The target is an SH2 domain-containing protein from a bony vertebrate. Its site centres on a strand, flanked by loops and a helix bearing charged side chains.

Target sequence: KCRKDPPSLRWYHGAISRTDAESLLRLCKEASYLVRNSETSKNDFSLSLKSSQGFMHMKLSRTKDSKYILGQNSCLFDSVPEIIHFYSSRKLPIKGAEHMSLLYPVAIRTL

Starting sequence of the 67-residue minibinder: SEEDDGIEYFAIPSRDSNGNFTATLGTIRNGVAAVDVEASFPPDKRRAFLRFLRRLPSNFRFYFRPQ

Structure prediction before any mutation:
């Protein structure tokens, strides 16, 4: 299909820590989110989400077939951006977070 | 199916080094544990943390760290 480079993914914050993600999300409204590198797995990512009075961090894993899964129970996707788009209008597939969606991306600050 | 591998859900409530209340949530499949969610609540949100634990589906098994 279209072979152009993907647009800038401002919700992707790279190598920030879980604590850094929480500092950014603390000031945000519920259902704000960002994606960062996993601190424990080089090829995986974490999705960090502001809940009503706390934070949630969910694993975005790459499978052996070069697909991506959110947690353990989502369907397989071709990319992390596809996961983010899919769950922007649907409930998350993770017990404990089933009533939330990815509504408000927290953009990386460009200075 | 006859090859139905049971999925068990677990929750591990704890505290982190900053005093936050945390819950590690995940699954056990074929004896292998995998983390799905790490929830975190600031130190002044203890009641919200306890409510979160109470609202977890009833099939979550709770484990506690012995430290």

All structures and binding outcomes here come from computational prediction, not from measurement. At the start, the binder's third strand pairs with the backbone of target Phe55 and His57. Nearby, the target offers nonpolar Met56, Met58 and Ile94, polar Gln53, Gln72 and Asn73, and charged Arg18, Glu22 and Lys95. Each candidate is made from, and compared with, the best design so far, called the parent sequence.

The first candidate changes phenylalanine 60 to glutamine in the binder's fourth strand, where the ring rests against target Lys95. Applied to this binder, the change is predicted to be highly detrimental to binding. No reliable bound arrangement emerges, perhaps because glutamine cannot replace the ring's packing on the lysine.

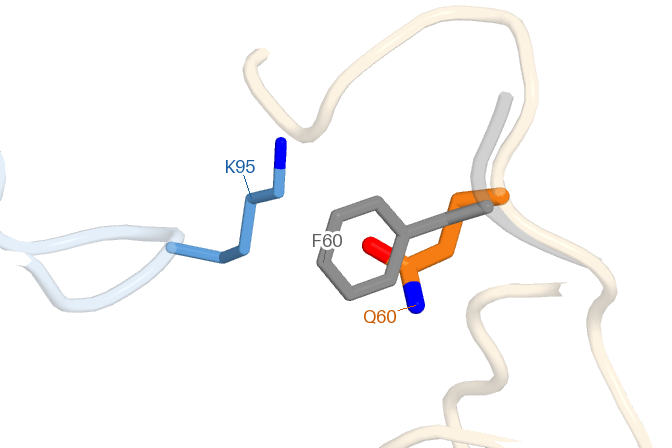
Phenylalanine 60 to glutamine beside target Lys95, with the old side chain in gray, the new one in orange and the target in blue. These views use one predicted model apiece and draw its polar contacts as dashes; a bond that most other predictions lack is treated as absent in the text.

Valine 37 to leucine alters a third-strand residue that sits against target Met56, Met58 and Ile94. This variant is thought to leave the binder better able to bind, and it becomes the parent sequence. Leu37 keeps those contacts and adds target Gly96, which binder Phe52 now also meets. The gain may reflect a better fit across this nonpolar patch.

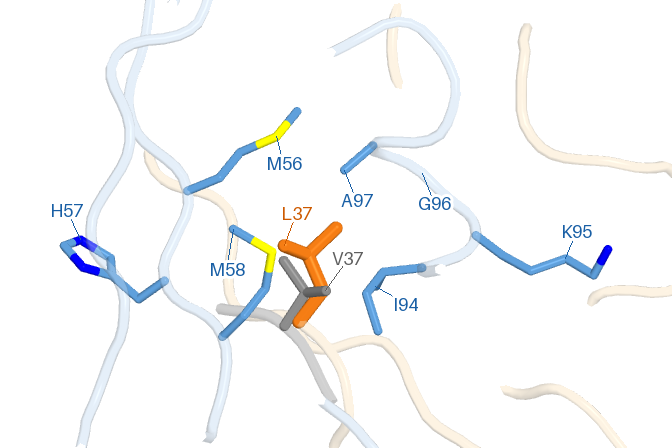
Valine 37 to leucine among target Met56, Met58, Ile94 and Gly96.

Phenylalanine 60 to glycine removes the binder side chain lying against target Lys95. Relative to the parent sequence, this makes a poorer predicted binder. Gly60 has no lasting contact with the target, which again suggests that the ring supplies useful packing.

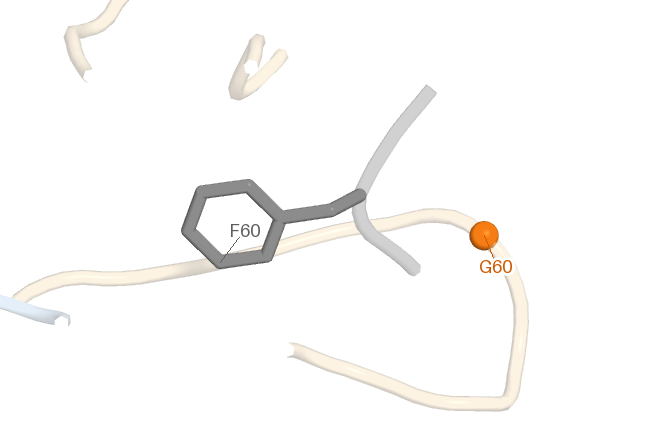
Phenylalanine 60 to glycine, with the old binder laid onto the new pose and no target residue near enough to draw.

Serine 40 to isoleucine changes a third-strand residue whose backbone hydrogen-bonds to that of target Phe55. The change is predicted to be very harmful to binding. The candidate cannot be placed on the target with confidence; a bulky nonpolar group may fit badly near the charged target helix.

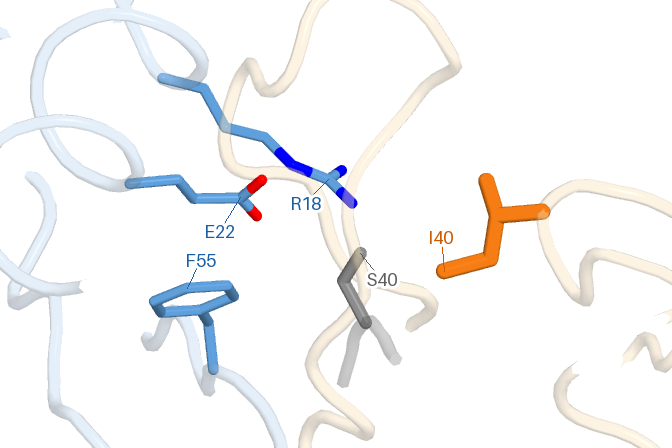
Serine 40 to isoleucine, laid onto the parent's pose near target Arg18, Glu22 and Phe55.

The next candidate combines threonine 22 to isoleucine, in the second strand, with asparagine 59 to glutamate, in a loop. Binder Thr22 grazes target Arg18, while binder Asn59 has no regular partner. The variant is thought to be about as able to bind as the parent sequence, which is retained. It sits differently on the target, and neither new residue makes a steady contact, so both positions may be peripheral.

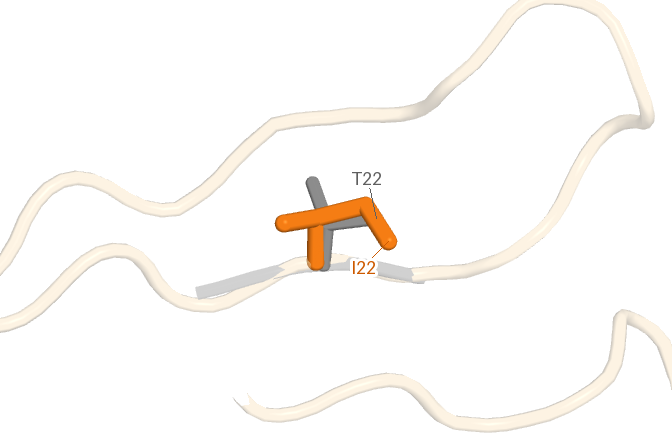
Threonine 22 to isoleucine, with the old binder laid onto the new pose and no target residue within drawing range.

Threonine 27 to leucine replaces a second-strand residue lightly touching target Gln72 and Asn73. Compared with the parent sequence, this is expected to make a poorer binder. The binder adopts another pose, in which Leu27 only brushes target Arg109. A small polar side chain probably suits the two target amides better.

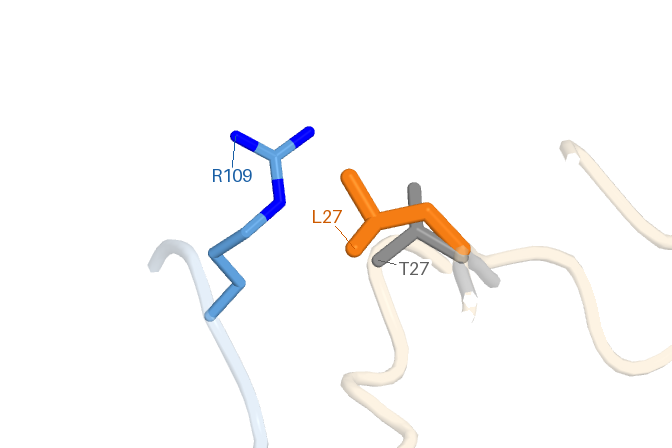
Threonine 27 to leucine near target Arg109, with the old binder laid onto the new pose.

Leucine 37 to serine comes together with alanine 48 to leucine. Binder Leu37 contacts target Met56, Met58, Ile94 and Gly96, and Ala48, in the binder's helix, meets target Gln53. The pair is predicted to be strongly detrimental to binding. No dependable pose results. A hydroxyl in the nonpolar patch or crowding beside the target glutamine could each be responsible.

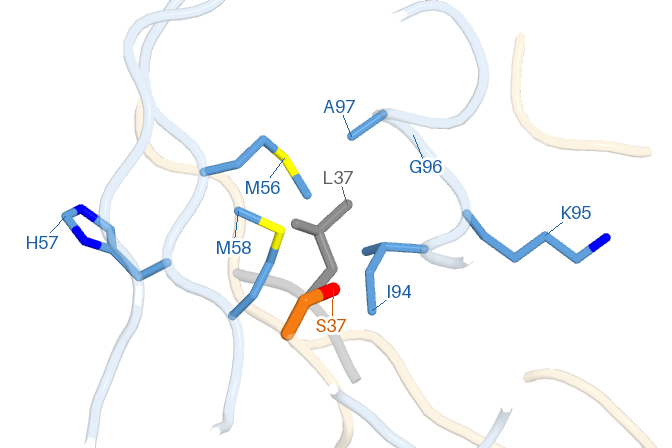
Leucine 37 to serine, with target Met56, Met58, Ile94 and Gly96.

Aspartate 36 to valine affects a third-strand residue that lies against target Gln72 and hydrogen-bonds to its backbone. The variant is modelled as far less able to bind. Its placement is uncertain, plausibly because valine's side chain cannot form hydrogen bonds to hold the target loop.

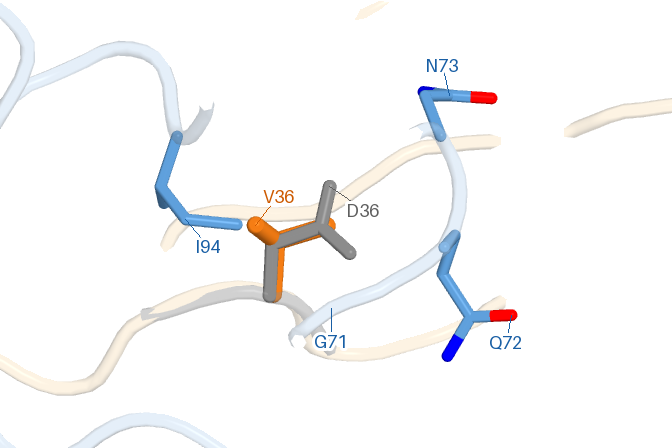
Aspartate 36 to valine, laid onto the parent's pose beside target Gly71, Gln72, Asn73 and Ile94.

Another candidate pairs tyrosine 9 to aspartate with serine 40 to glutamine. Tyr9, in the binder's first strand, leans on target Lys95, and binder Ser40 pairs with the backbone of target Phe55. Against the parent sequence, these changes make a much poorer predicted binder. There is no trustworthy pose to inspect. Loss of the ring, extra bulk at position 40, or both may be the cause.

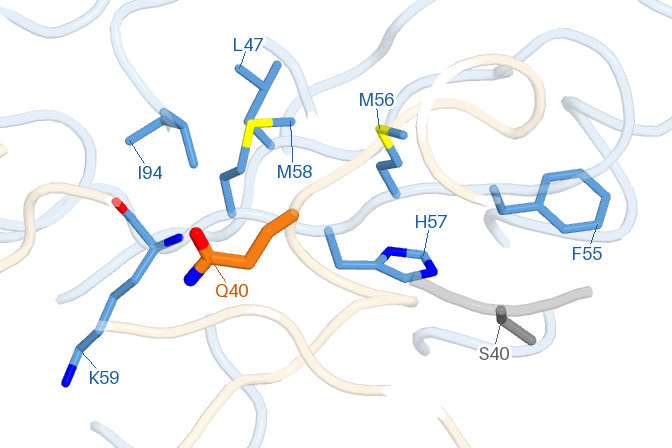
Serine 40 to glutamine, laid onto the parent's pose, with target Leu47, Phe55 through Lys59, and Ile94.

Lysine 45 to aspartate, in a binder loop, accompanies alanine 48 to leucine; both original residues touch target Gln53. Together they are predicted to be very damaging to binding. Asp45 loses steady contact, and Leu48 only skims target Ser52. Binder Phe52 now meets target Gln53, but binder Arg29 loses its hydrogen bond to target Asn73. The disturbance seems to spread across the interface, though neither change can be singled out.

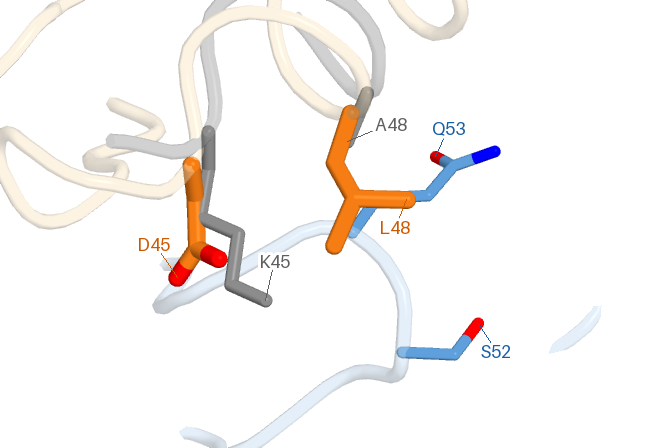
Alanine 48 to leucine and lysine 45 to aspartate near target Ser52 and Gln53.

Tyrosine 9 to glycine is combined with proline 42 to histidine. The tyrosine rests on target Lys95, while the loop proline grazes target Gln53 and Gly54. This variant is expected to leave the binder far less able to bind. His42 packs against both of those loop residues and forms a backbone hydrogen bond with target Gln53, and binder Asp36 reaches target Ile94. However, Gly9 has no steady partner, binder Phe41 leaves target Gly54, and binder Phe52 leaves target Met56. The lost aromatic packing may outweigh the additions.

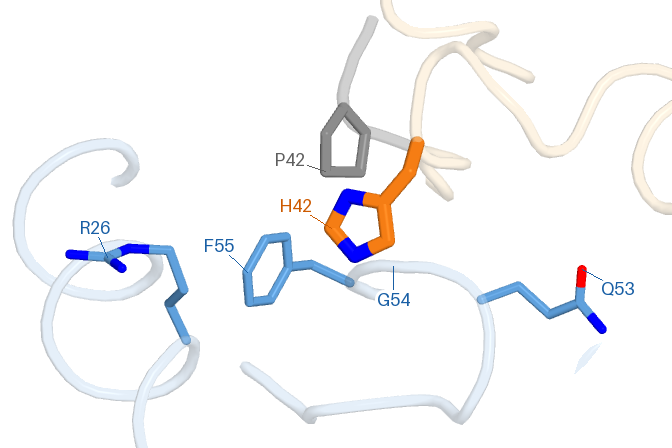
Proline 42 to histidine, with target Arg26, Gln53, Gly54 and Phe55.

Phenylalanine 60 to tyrosine adds a hydroxyl to the binder ring touching target Lys95. Relative to the parent sequence, it makes a poorer binder in the prediction. Tyr60 still meets the lysine, but the pose shifts and binder Arg29 no longer hydrogen-bonds to target Asn73. Accommodating the hydroxyl may cost that distant contact.

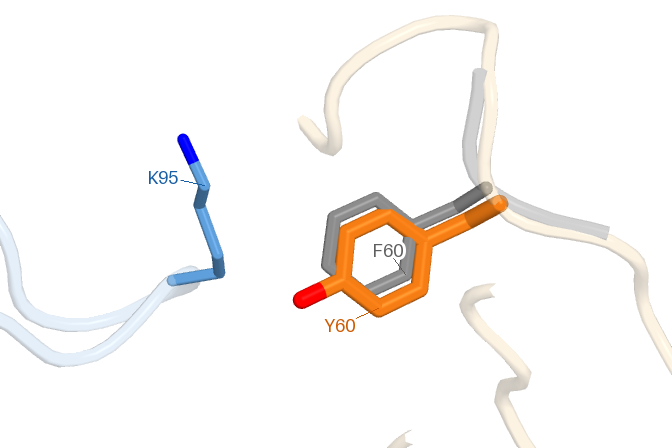
Phenylalanine 60 to tyrosine beside target Lys95.

Aspartate 36 to lysine and alanine 39 to glycine both fall in the binder's third strand. Asp36 contacts target Gln72 and bonds to its backbone, while Ala39 brushes target Phe55 and Met56. The combination is predicted to be severely detrimental to binding. No convincing pose is found. The long, positive lysine could disrupt the loop contact, and glycine could loosen the pairing strand.

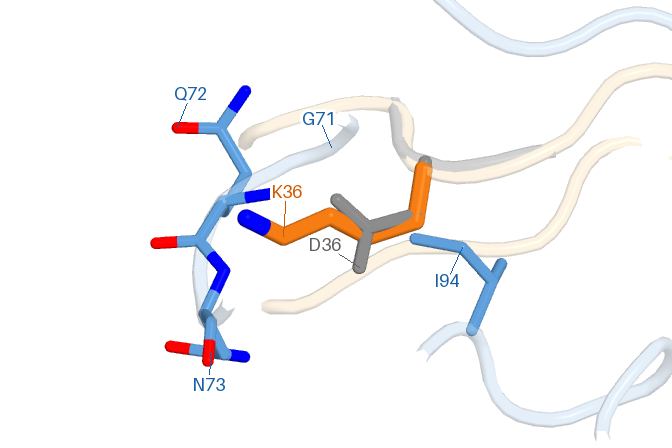
Aspartate 36 to lysine, laid onto the parent's pose near target Gly71, Gln72, Asn73 and Ile94.

Arginine 29 to leucine replaces a second-strand residue that hydrogen-bonds to target Asn73. The variant is thought to be much less able to bind. It has no well-defined position on the target, probably because leucine lacks arginine's reach and hydrogen-bond donors.

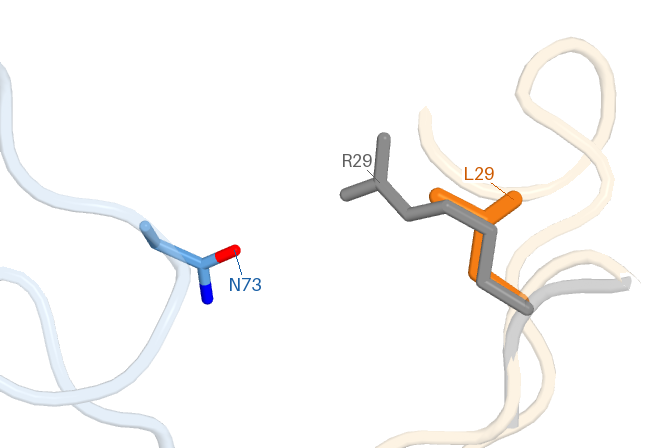
Arginine 29 to leucine beside target Asn73.

Threonine 22 to isoleucine is now paired with leucine 37 to alanine. Binder Thr22 lightly touches target Arg18, and binder Leu37 lies against target Met56, Met58, Ile94 and Gly96. Relative to the parent sequence, the pair makes a far better predicted binder, and both changes are carried forward. Ile22 still only grazes the arginine, and Ala37 contacts just target Met58. Elsewhere, binder Asp16 gains a salt bridge with target Arg18, while binder Thr27 settles against target Gln72 and hydrogen-bonds to target Asn73.

A smaller nonpolar residue at 37 may let the surrounding polar groups seat more closely. Since leucine also outranks valine, size alone is no explanation; both leucine and alanine lack valine's branching next to the backbone, which may matter. Neither change is tested alone, so the credit belongs to the pair.

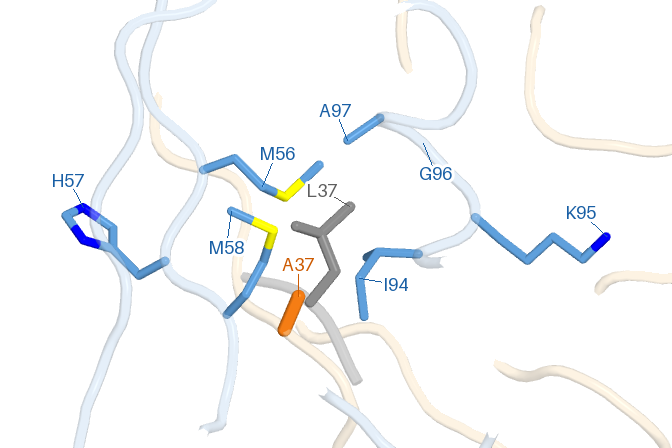
Leucine 37 to alanine among target Met56, Met58, Ile94 and Gly96.

Asparagine 20 to glutamate joins arginine 29 to asparagine in the binder's second strand. Asn20 skims target Arg18 and Glu22, while Arg29 hydrogen-bonds to target Asn73 and the backbone of target Gln72. Applied together, the changes are predicted to be highly detrimental to binding. Glu20 forms a salt bridge with target Arg18 but lies near the like charge of target Glu22, and Asn29 has no steady contact. Binder Thr27 loses its packing and hydrogen bond, binder Ser40 trades a hydrogen bond with target Arg18 for one with target His57, and binder Pro42 meets target Phe55. A weaker hold on the polar loop and charge repulsion may both contribute.

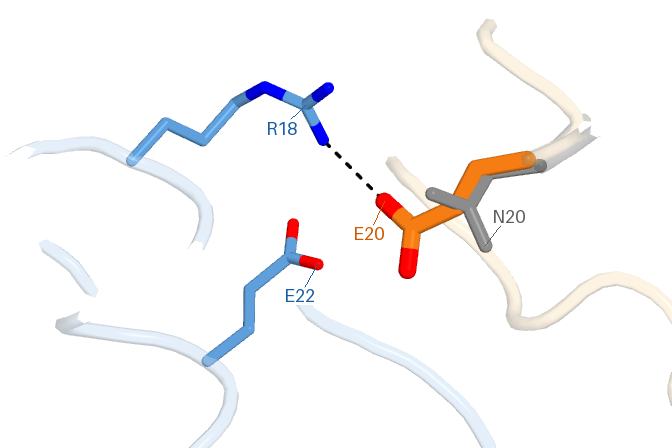
Asparagine 20 to glutamate near target Arg18 and Glu22.

Aspartate 36 to glutamate comes with lysine 45 to glutamine. Binder Asp36 pairs with the backbone of target Lys59, touches target Gly71 and Gln72, and bonds to the latter's backbone; binder Lys45 brushes target Gln53. The variant is expected to leave the binder less able to bind. Glu36 keeps those contacts and adds target Ile94, and Gln45 hydrogen-bonds to target Gln53. Binder Tyr9 replaces binder Thr27 as a hydrogen-bond partner of target Asn73. These contacts do not clearly explain the decline.

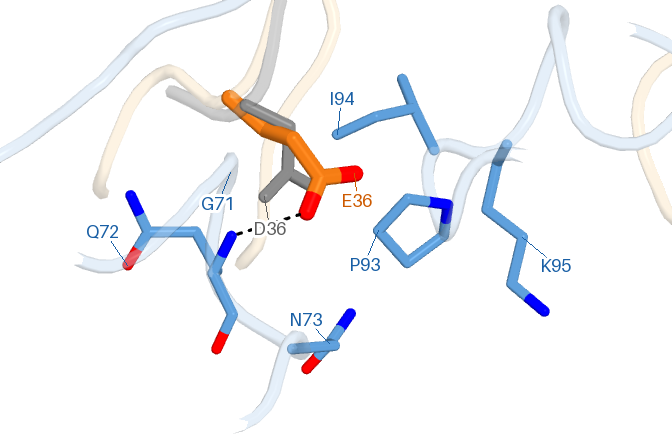
Aspartate 36 to glutamate, with target Gly71, Gln72, Asn73 and Ile94.

The best design overall differs from the start by threonine 22 to isoleucine and valine 37 to alanine. It is predicted to bind far better than the start, with a confidently modelled interface.

Its sequence: SEEDDGIEYFAIPSRDSNGNFIATLGTIRNGVAAVDAEASFPPDKRRAFLRFLRRLPSNFRFYFRPQ

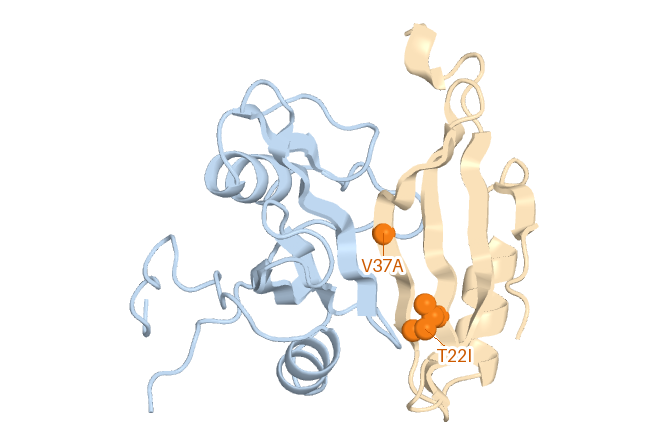
The whole final complex, with the target in pale blue, the binder in pale orange, and binder Ile22 and Ala37 as orange spheres.

For this target, the predictions favor a binder strand whose residues 36, 38 and 40 pair with the backbones of target Lys59, His57 and Phe55. Along it, they prefer aspartate at 36, beside target Gln72, and a small polar serine at 40, which in the best design hydrogen-bonds to target Arg18 and Glu22. Position 37 suits a nonpolar side chain facing target Met58, with alanine ranking highest when accompanied by Ile22.

Around that strand, they favor hydrogen-bonding Thr27 and Arg29 against target Gln72 and Asn73, and acidic Asp16 opposite target Arg18. Binder aromatics complete the interface: Tyr9 and Phe60 on target Lys95, Phe41 on target Gln53 and Gly54, and Phe52 on target Met56 and Gly96.

The predictions disfavor replacing binder Phe60, even with tyrosine, and placing nonpolar side chains at 27, 29, 36 or 40. On the less direct evidence of paired changes, they also argue against removing the ring at 9, serine at 37, leucine at 48 and longer side chains at 36 or 40, even where new contacts appear.